# Fitting an antibody to a NIPSNAP family protein

The surface this antibody Fv covers is made of helices, a connecting loop and part of a neighbouring strand. It belongs to a NIPSNAP family protein from Streptomyces syringium.

Target sequence: MITCVVEYTINPDRIEAFERFAERWMALVDTHGGEHHGYFLPSEGASDKALALFSFPSLAAYEEYRTLFGRHPDFVEADRIRDDSGCVLRYERTFMRPLLPRRR

Starting design: VH: QVQLQESGAELMKPGASVKLSCKTSGYTSTNYFMEWLKQRPGHGLEWVGEIFIKEGIIKYNEKFKGRATFTADTSSNMAYMQLSSLTTEDSAIYYCAREELPGGARIEYWGQGTSVTVSS VL: DIVMTQSPSSLSVSAGEKVTLSCKSSQSLYSFQAEKNYLAWYQQKPGQAPKLLIYGASNRYSGVPDRFTGSGSGTDFTLTISSVQAEDLAVYYCQNLRRPPLTFGAGTKLELK

Folding the sequences together gives this model.
């Protein structure tokens, strides 16, 4: 299991578009072999930072999933929301090993 | 090896409908787009639309405004394009072609083309 | 729609010459998420279906001679043939695969003197 941590710098004036992009992307991850853990939006502190976390069984599974970017119709439509609005200014991806709370 | 075989030439009258077929031979997954393209003599290539075979998701070029219909039968490795309300402007060679995922961003396998002639 | 503009429309050259074909898109073909350009080049000889030459702007397809080189990114793309041979006589198309409709350029016709 590997978790992708995405750190966004967003345009705060385009937060509504970012939310629409995020909602679509969460569904896409969940339906294409991943598990999305949610988007975390500005509340207190910096107005232009957001975080997203999602997991795949392996980095190889993630690489196969990313082949849908740019051509799968639902990914193209979600990507259009981000690109046309300019809601994402930059991002960084970091792949991490999850250490989750124990189940009782 | 993946190969696409298209149906034979069609002679049609204005107002009729035509249904073109495209058979894939060779081992393949369903993780691909079947693309449909039109080429009139002396003109370039025009995208008619595509069907993502794995999920059945279809996109049409607006120029074909509900006149084009794509279907597929994955059990027989067949894809179809029906074009209705034909005019002389529809006279062209029509190609089926495959864009594979993964790999993507390229139309890798092409049929030989089907000539459609619409005349009164 | 993404408009693809190719230049020149035709070109007449001698065997062995270097040629450069231009393709420009009205919108960027670079996908931020996929980290690649969604641009392909095709060769079409008379009476034949198009054949893939270059994908992702710069990757030669299997079996394509190394005299064919794709370059560029975003909105400006180039196909270079380093030493034109007789069998290269064809029409060359670029195609947007970034967003439907997956539009083609009008083509560049390459002729040998």
């Amino acid at each position: 299991m590997i978790t992708c941590v995405v750190e966004y710098t967003i345009n705060p004036d385009r937060i509504e578009a970012f939310e629409r992009f995020a909602e679509r992307w969460m569904a896409l991850v969940d339906t294409h072999g991943g598990e999305h853990h949610g988007y975390f939006l500005p509340s207190e502190g910096a107005s232009d930072k957001a975080l997203a976390l999602f997991s795949f069984p392996s980095l190889a599974a993630y690489e196969e999933y990313r082949t849908l970017f740019g051509r799968h119709p639902d990914f193209v439509e979600a990507d259009r929301i981000r690109d046309d609005s300019g809601c994402v200014l930059r991002y960084e991806r970091t792949f991490m090993r999850p250490l989750l709370p124990r189940r009782r | 090896q993946v190969q696409l075989q298209e149906s034979g030439a069609e002679l049609m009258k204005p107002g009729a409908s035509v249904k073109l077929s495209c058979k894939t031979s060779g081992y393949t997954s369903t993780n691909y787009f079947m693309e449909w393209l039109k080429q009139r003599p002396g003109h370039g290539l025009e995208w008619v639309g595509e069907i993502f075979i794995k999920e059945g998701i279809i996109k049409y070029n607006e120029k074909f405004k509900g006149r084009a219909t794509f279907t597929a039968d994955t059990s027989s490795n067949m894809a179809y394009m029906q074009l209705s309300s034909l005019t002389t402007e529809d006279s062209a060679i029509y190609y089926c072609a495959r864009e594979e995922l993964p790999g993507g961003a390229r139309i890798e396998y092409w049929g030989q083309g089907t000539s459609v002639t619409v005349s009164s | 729609d993404i408009v693809m503009t190719q230049s020149p429309s035709s070109l007449s050259v001698s065997a062995g010459e270097k040629v450069t074909l231009s393709c420009k898109s009205s919108q960027s073909l670079y996908s931020f998420q996929a980290e690649k350009n969604y641009l392909a080049w095709y060769q079409q000889k008379p009476g034949q279906a198009p054949k893939l030459l270059i994908y992702g702007a710069s990757n030669r397809y299997s079996g394509v001679p190394d005299r064919f080189t794709g370059s560029g990114s975003g909105t400006d793309f180039t196909l270079t043939i380093s030493s034109v041979q007789a069998e290269d006589l064809a029409v060359y198309y670029c195609q947007n695969l970034r967003r439907p409709p997956l539009t083609f350029g009008a083509g560049t016709k390459l002729e040998l003197k």

All structures and binding changes here come from computer prediction, with no laboratory measurement. Binder residues carry HC (heavy chain) or LC (light chain), and unprefixed residues are the target's. Numbering is sequential along each chain.

Initially, the target loop's R71 forms salt bridges with HC E35, HC E50 and HC E99. Each step mutates the working design, the best so far, and is compared with it.

## The R71 loop and its flanking helices

Problem 1: HC L101 grazes T67 and R71, and LC L97 grazes G70 and R71. Would you sort HC L101K/LC L97Y as a stronger, weaker or unchanged binder?

Solution: Weaker, by prediction, and no reliable pose emerges. Lysine may repel R71 or tyrosine may crowd the loop, but their effects cannot be separated.

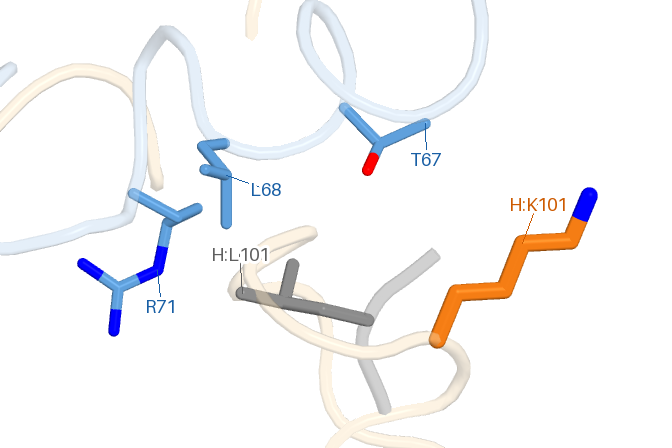
HC L101K is overlaid on the earlier pose near T67, L68 and R71, with the old side chain gray, the new orange and the target's residues blue. Here and below, any dashes link polar atoms that lie close in one sampled model; the text follows the consensus of the predictions, so the two can differ.

Problem 2: LC R99 forms salt bridges with D83 and D84 and lies against the similarly charged R80. Is LC R99Y neutral for binding?

Solution: No, it is predicted to be beneficial, and it joins the working design. Tyrosine rests against V76, R80 and D83, hydrogen bonding to D83 and the D79 backbone. It probably suits this helix of mixed charge by offering polar contacts without repelling R80.

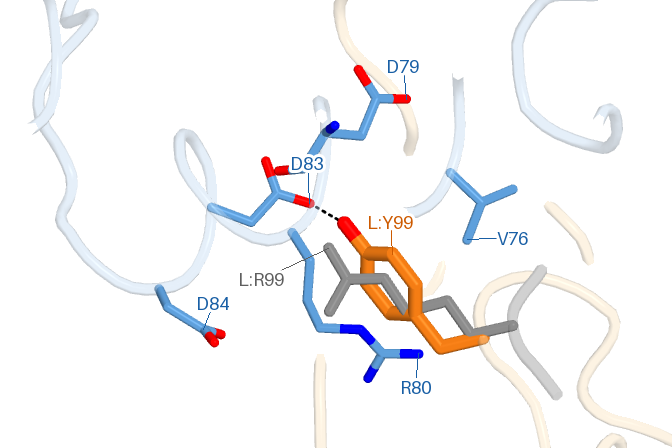
LC R99Y is shown with V76, D79, R80, D83 and D84.

Problem 3: HC I57 touches P73, and HC L101 skims T67 and R71. LC Q33 contacts W25, F69 and R82, with a backbone hydrogen bond to R66. Does HC I57V/HC L101E/LC Q33N improve complementarity?

Solution: No, predicted binding worsens greatly. The pose is uncertain, though the shorter valine and asparagine may fail to reach their partners.

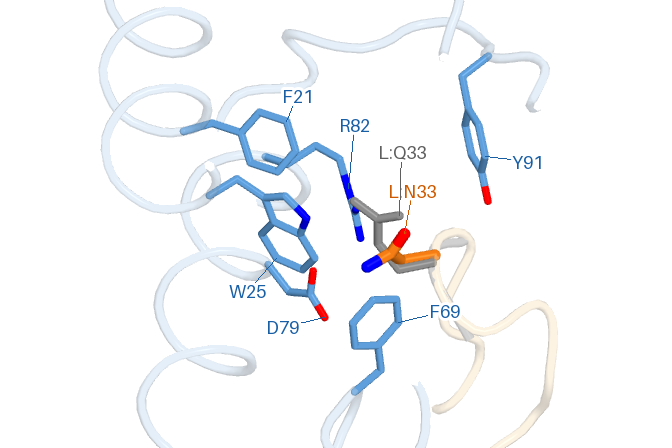
LC Q33N is shown near W25, F69, R82 and Y91.

Problem 4: HC L101 still skims T67 and R71, and LC K36 has no steady partner. LC R98 pairs with D79 and D83, close to R82. Does HC L101R/LC K36E/LC R98W bind less or more avidly than the working design?

Solution: More avidly, in the model, and all three mutations carry forward. HC R101 hydrogen bonds to the T67 and F69 backbones, despite the nearby charge of R71. LC E36 forms a salt bridge with R66, while LC W98 covers F69 and G70 and makes a backbone hydrogen bond to R71.

The pose shifts: HC F52 and HC E55 trade contacts with H72 for L68, and HC K54 pairs with E64. A closer grip on the loop may explain the gain, but no single mutation can be credited.

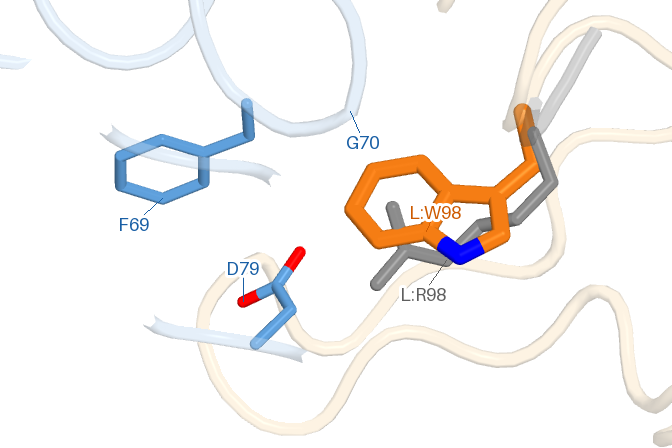
LC R98W is shown with F69, G70 and D79, the old binder overlaid on the new pose.

## The rim around the loop

Problem 5: HC I57 now touches H72, and HC G103 grazes E63. LC Y99 lies against G70, V76 and D79, hydrogen bonding to the last. Is HC I57L/HC G103N/LC Y99L worth pursuing?

Solution: No, it is expected to bind far worse, and its placement is unclear. Leucine cannot supply the tyrosine's hydrogen bond, and asparagine may not fit where glycine does.

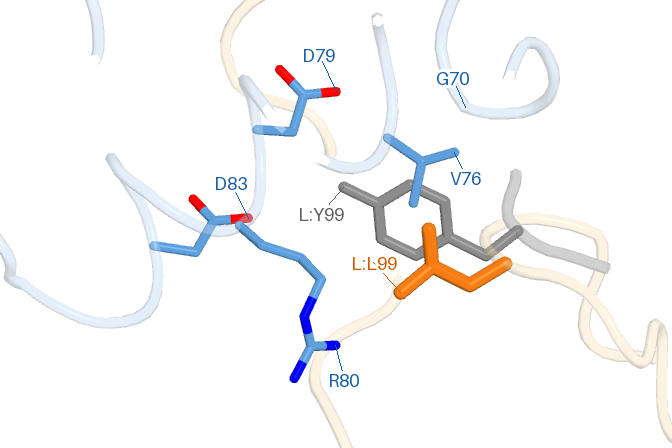
LC Y99L appears beside G70, V76 and D79.

Problem 6: HC F33 presses against R71. LC Q33 contacts W25 and F69, with backbone hydrogen bonds to Y91 and R93. Which bin takes HC F33I/LC Q33N: stronger, weaker or no change?

Solution: Much weaker, as computed, with no dependable pose. Losing the flat ring beside R71 or the glutamine's reach could be responsible.

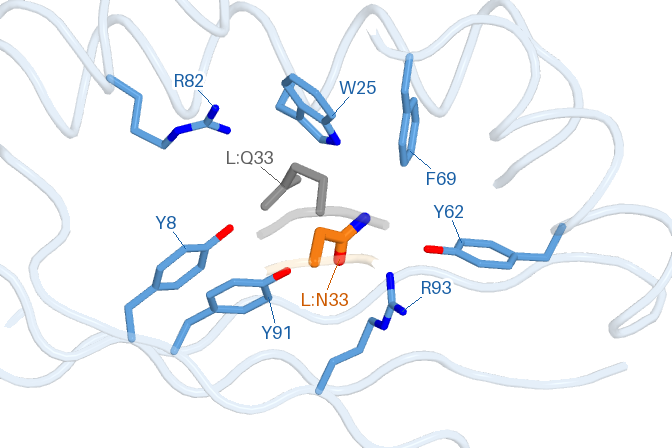
LC Q33N is overlaid on the earlier pose among W25, F69, Y91 and R93.

Problem 7: HC I57 meets H72, LC W98 covers F69 and G70, and LC Y99 contacts G70, V76 and D79. Is HC I57L/LC W98L/LC Y99R a neutral change?

Solution: No, the prediction is strongly detrimental and leaves the pose unresolved. Removing two adjacent aromatic rings plausibly strips packing from the loop and helix.

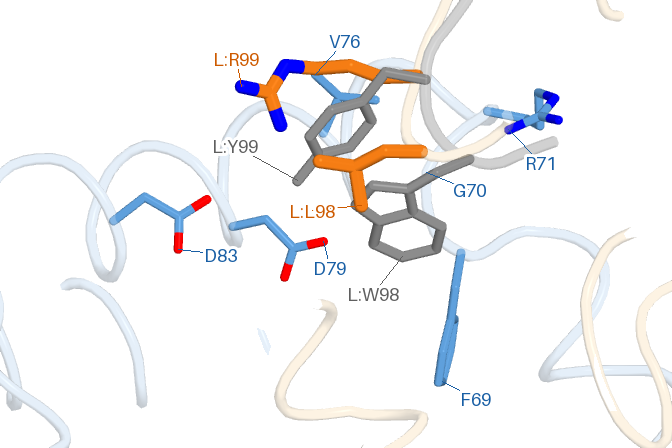
LC W98L and LC Y99R appear with F69, G70, V76 and D79.

## The helix carrying E63 to L68 and the nearby strand

Problem 8: HC G103 makes only glancing contact with E63. Does HC G103D improve complementarity?

Solution: No, modelled binding worsens sharply. No trustworthy pose shows why, but aspartate may repel E63, or this binder loop may need glycine's small size and flexibility.

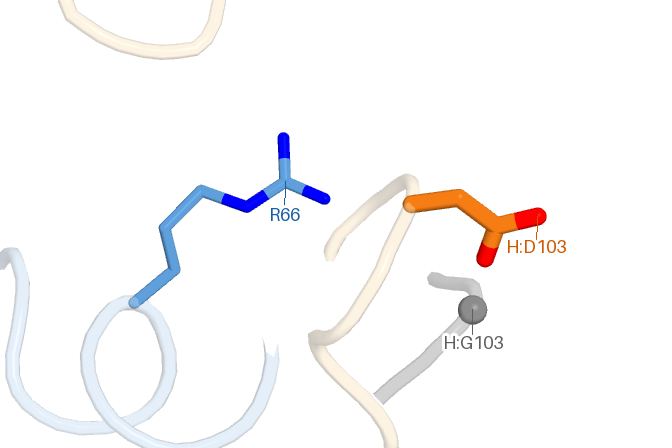
HC G103D is shown with R66.

Problem 9: HC E55 touches L68, and HC R101 bonds to the T67 and F69 backbones. LC A34 sits against F69, with a backbone hydrogen bond to R66. Would you expect HC E55F/HC R101L/LC A34R to bind less or more avidly?

Solution: Far less avidly, by prediction, without a settled pose. Leucine cannot replace the arginine's hydrogen bonds, and LC R34 may repel R66.

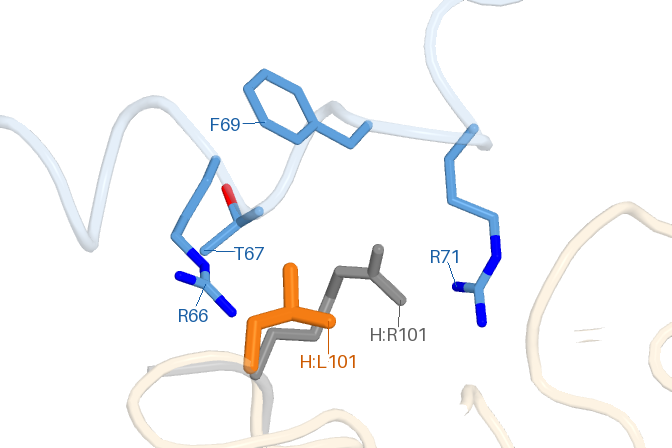
HC R101L is overlaid on the earlier pose beside R66, T67, F69 and R71.

Problem 10: HC R101 holds the backbone at T67 and F69, and HC P102 leans on T67. Is HC R101Y/HC P102E worth pursuing?

Solution: No, computed binding is far worse, and the contacts are uncertain. Tyrosine may miss the backbone bonds, while glutamate brings negative charge toward E63 and E64.

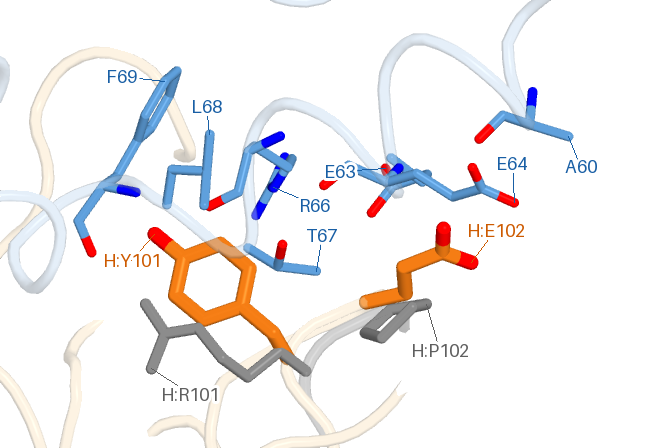
HC R101Y/HC P102E is overlaid on the earlier pose near E63, E64, T67 and F69.

Problem 11: LC E35 forms a salt bridge with R93, and LC W98 lies over F69 and G70. Is LC E35L/LC W98F a stronger, weaker or unchanged binder?

Solution: A much weaker one in the model, which cannot place it reliably. Leucine has no charge to offer R93, and the smaller ring probably covers less of the loop.

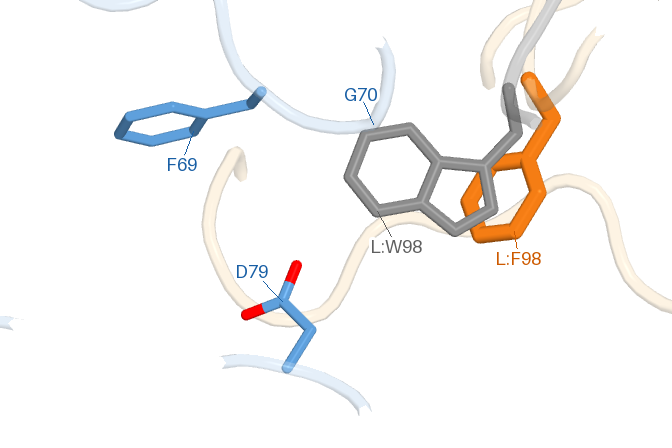
LC W98F is shown with F69, G70 and D79.

Problem 12: LC A34 contacts R66 and F69, while LC P100 and LC L102 flank R71. Is LC A34L/LC P100R/LC L102F neutral for binding?

Solution: No, it is predicted to be very detrimental, with no clear pose. Three larger side chains may crowd the interface, and one adds positive charge near R71.

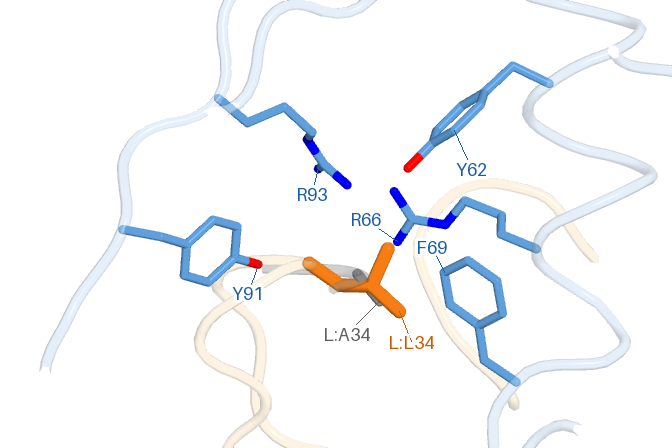
LC A34L is overlaid on the earlier pose among Y62, R66, F69, Y91 and R93.

Problem 13: HC I57 rests on H72, and HC P102 on T67. Does HC I57L/HC P102R improve complementarity?

Solution: Yes, predicted binding improves greatly, and both mutations enter the working design. HC L57 keeps the H72 contact, while HC R102 lies along E63, E64 and T67 and forms a salt bridge with E64. Matching this acidic patch is a plausible reason, although neither mutation is tested alone.

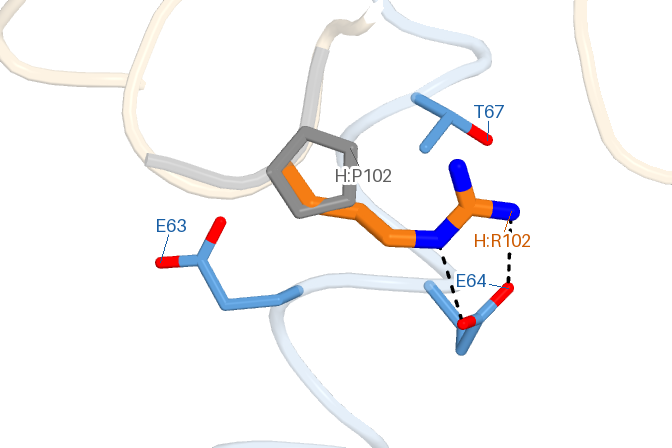
HC P102R is shown with E63, E64 and T67.

## Both sides of F69 and R71

Problem 14: HC R101 bonds to the T67 and F69 backbones, and LC A34 contacts R66 and F69. Does HC R101G/LC A34S bind less or more avidly?

Solution: Far less avidly, as modelled. HC G101 makes a backbone hydrogen bond to R66, and LC S34 bonds to R66 while still touching F69. These apparently cannot make up for the arginine's contacts. HC R102 also loses its packing against T67.

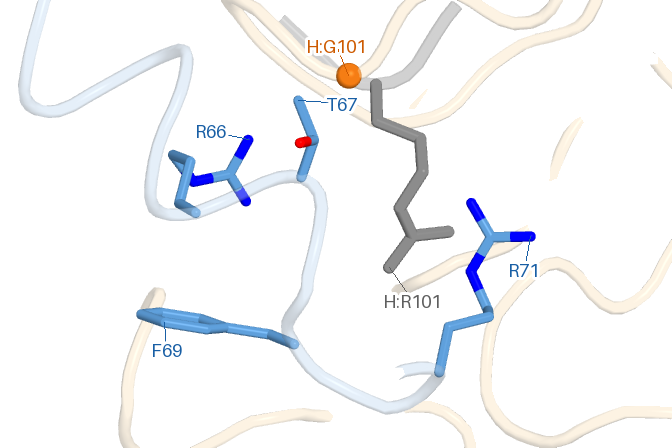
HC R101G appears with R66, T67, F69 and R71.

Problem 15: HC L57 touches H72, LC Y38 brushes R66 and F69, and LC L97 has a backbone hydrogen bond to R71. Is HC L57N/LC Y38A/LC L97Y worth pursuing?

Solution: No, it is expected to bind far worse, and its pose is doubtful. Asparagine may pack poorly against H72, and the two size changes could disturb the light chain's loops.

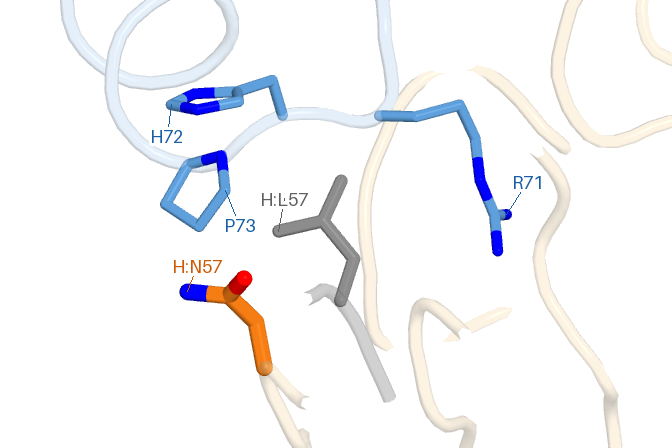
HC L57N is shown with R71, H72 and P73.

Problem 16: LC F32 lies against Y91, LC Y38 brushes R66 and F69, and LC Y99 contacts G70, V76 and D79. Where does LC F32S/LC Y38H/LC Y99G belong: stronger, weaker or no change?

Solution: Much weaker, by prediction. None of the new residues holds a steady contact, and the pose shifts, breaking the bonds from HC K54 to E64 and HC R101 to F69. Together, the original rings probably help position the binder.

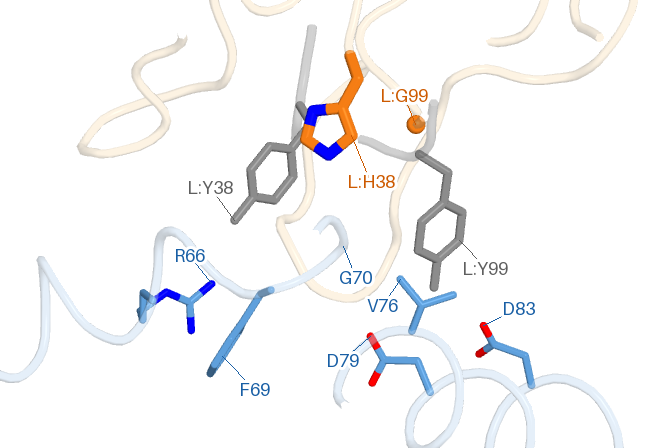
LC Y38H and LC Y99G appear with R66, F69, G70, V76 and D79.

Problem 17: HC F33 and LC L102 both press against R71. Is HC F33E/LC L102Y a neutral change?

Solution: No, it is computed to be highly detrimental, with no convincing pose. R71 already has three acidic partners and may need snug nonpolar walls more than another charge.

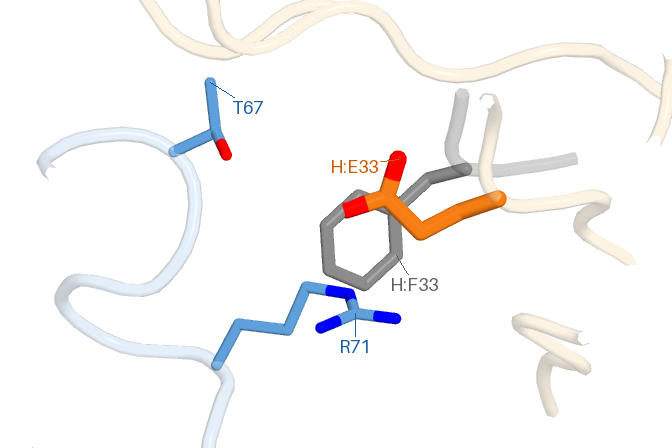
HC F33E is shown with T67 and R71.

Problem 18: HC R101 lies against T67 and R71 and bonds to the T67 and F69 backbones. Does HC R101W improve complementarity?

Solution: No, predicted binding worsens greatly, and the pose is unresolved. This lone mutation suggests that a bulky ring cannot replace arginine's flexible reach and multiple hydrogen bond donors.

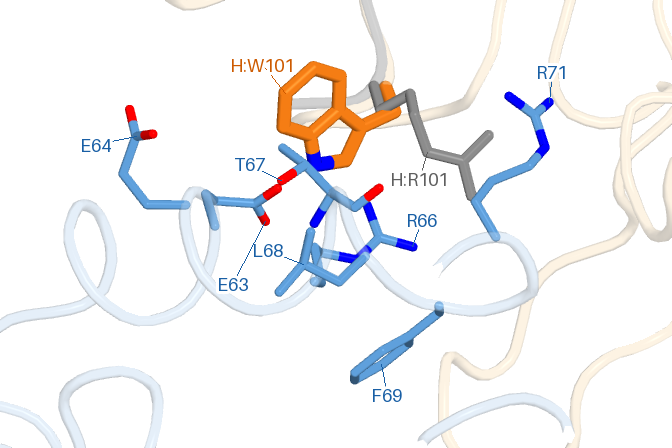
HC R101W is overlaid on the earlier pose near R66, T67, F69 and R71.

## The whole interface

The best design comes from step 13 and is predicted to bind far better than the start. It carries HC I57L/HC L101R/HC P102R and LC K36E/LC R98W/LC R99Y.

Final design: VH: QVQLQESGAELMKPGASVKLSCKTSGYTSTNYFMEWLKQRPGHGLEWVGEIFIKEGLIKYNEKFKGRATFTADTSSNMAYMQLSSLTTEDSAIYYCAREERRGGARIEYWGQGTSVTVSS VL: DIVMTQSPSSLSVSAGEKVTLSCKSSQSLYSFQAEENYLAWYQQKPGQAPKLLIYGASNRYSGVPDRFTGSGSGTDFTLTISSVQAEDLAVYYCQNLWYPPLTFGAGTKLELK

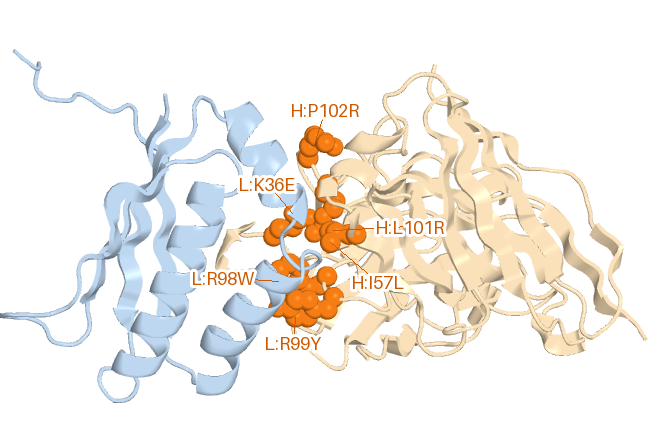
The final complex shows the target in pale blue, the binder in pale orange and the side chains that differ from the start as orange spheres.

The predictions favor enclosing R71 with the acids HC E35, HC E50 and HC E99 and the nonpolar HC F33, LC P100 and LC L102. They favor HC R101 for bonding to the target backbone and HC R102 for the acidic patch at E63 and E64, with HC L57 against H72. On the light chain, they prefer the aromatic LC W98 and LC Y99 over the loop and adjoining helix, LC Q33 against W25 and F69, and the acidic LC E35 and LC E36 opposite R93 and R66.

The clearest things to avoid are aspartate in place of HC G103 and tryptophan in place of HC R101, each tested alone. Combined mutations also argue, less directly, against shrinking the light chain's aromatic contacts, shortening LC Q33 or crowding R71.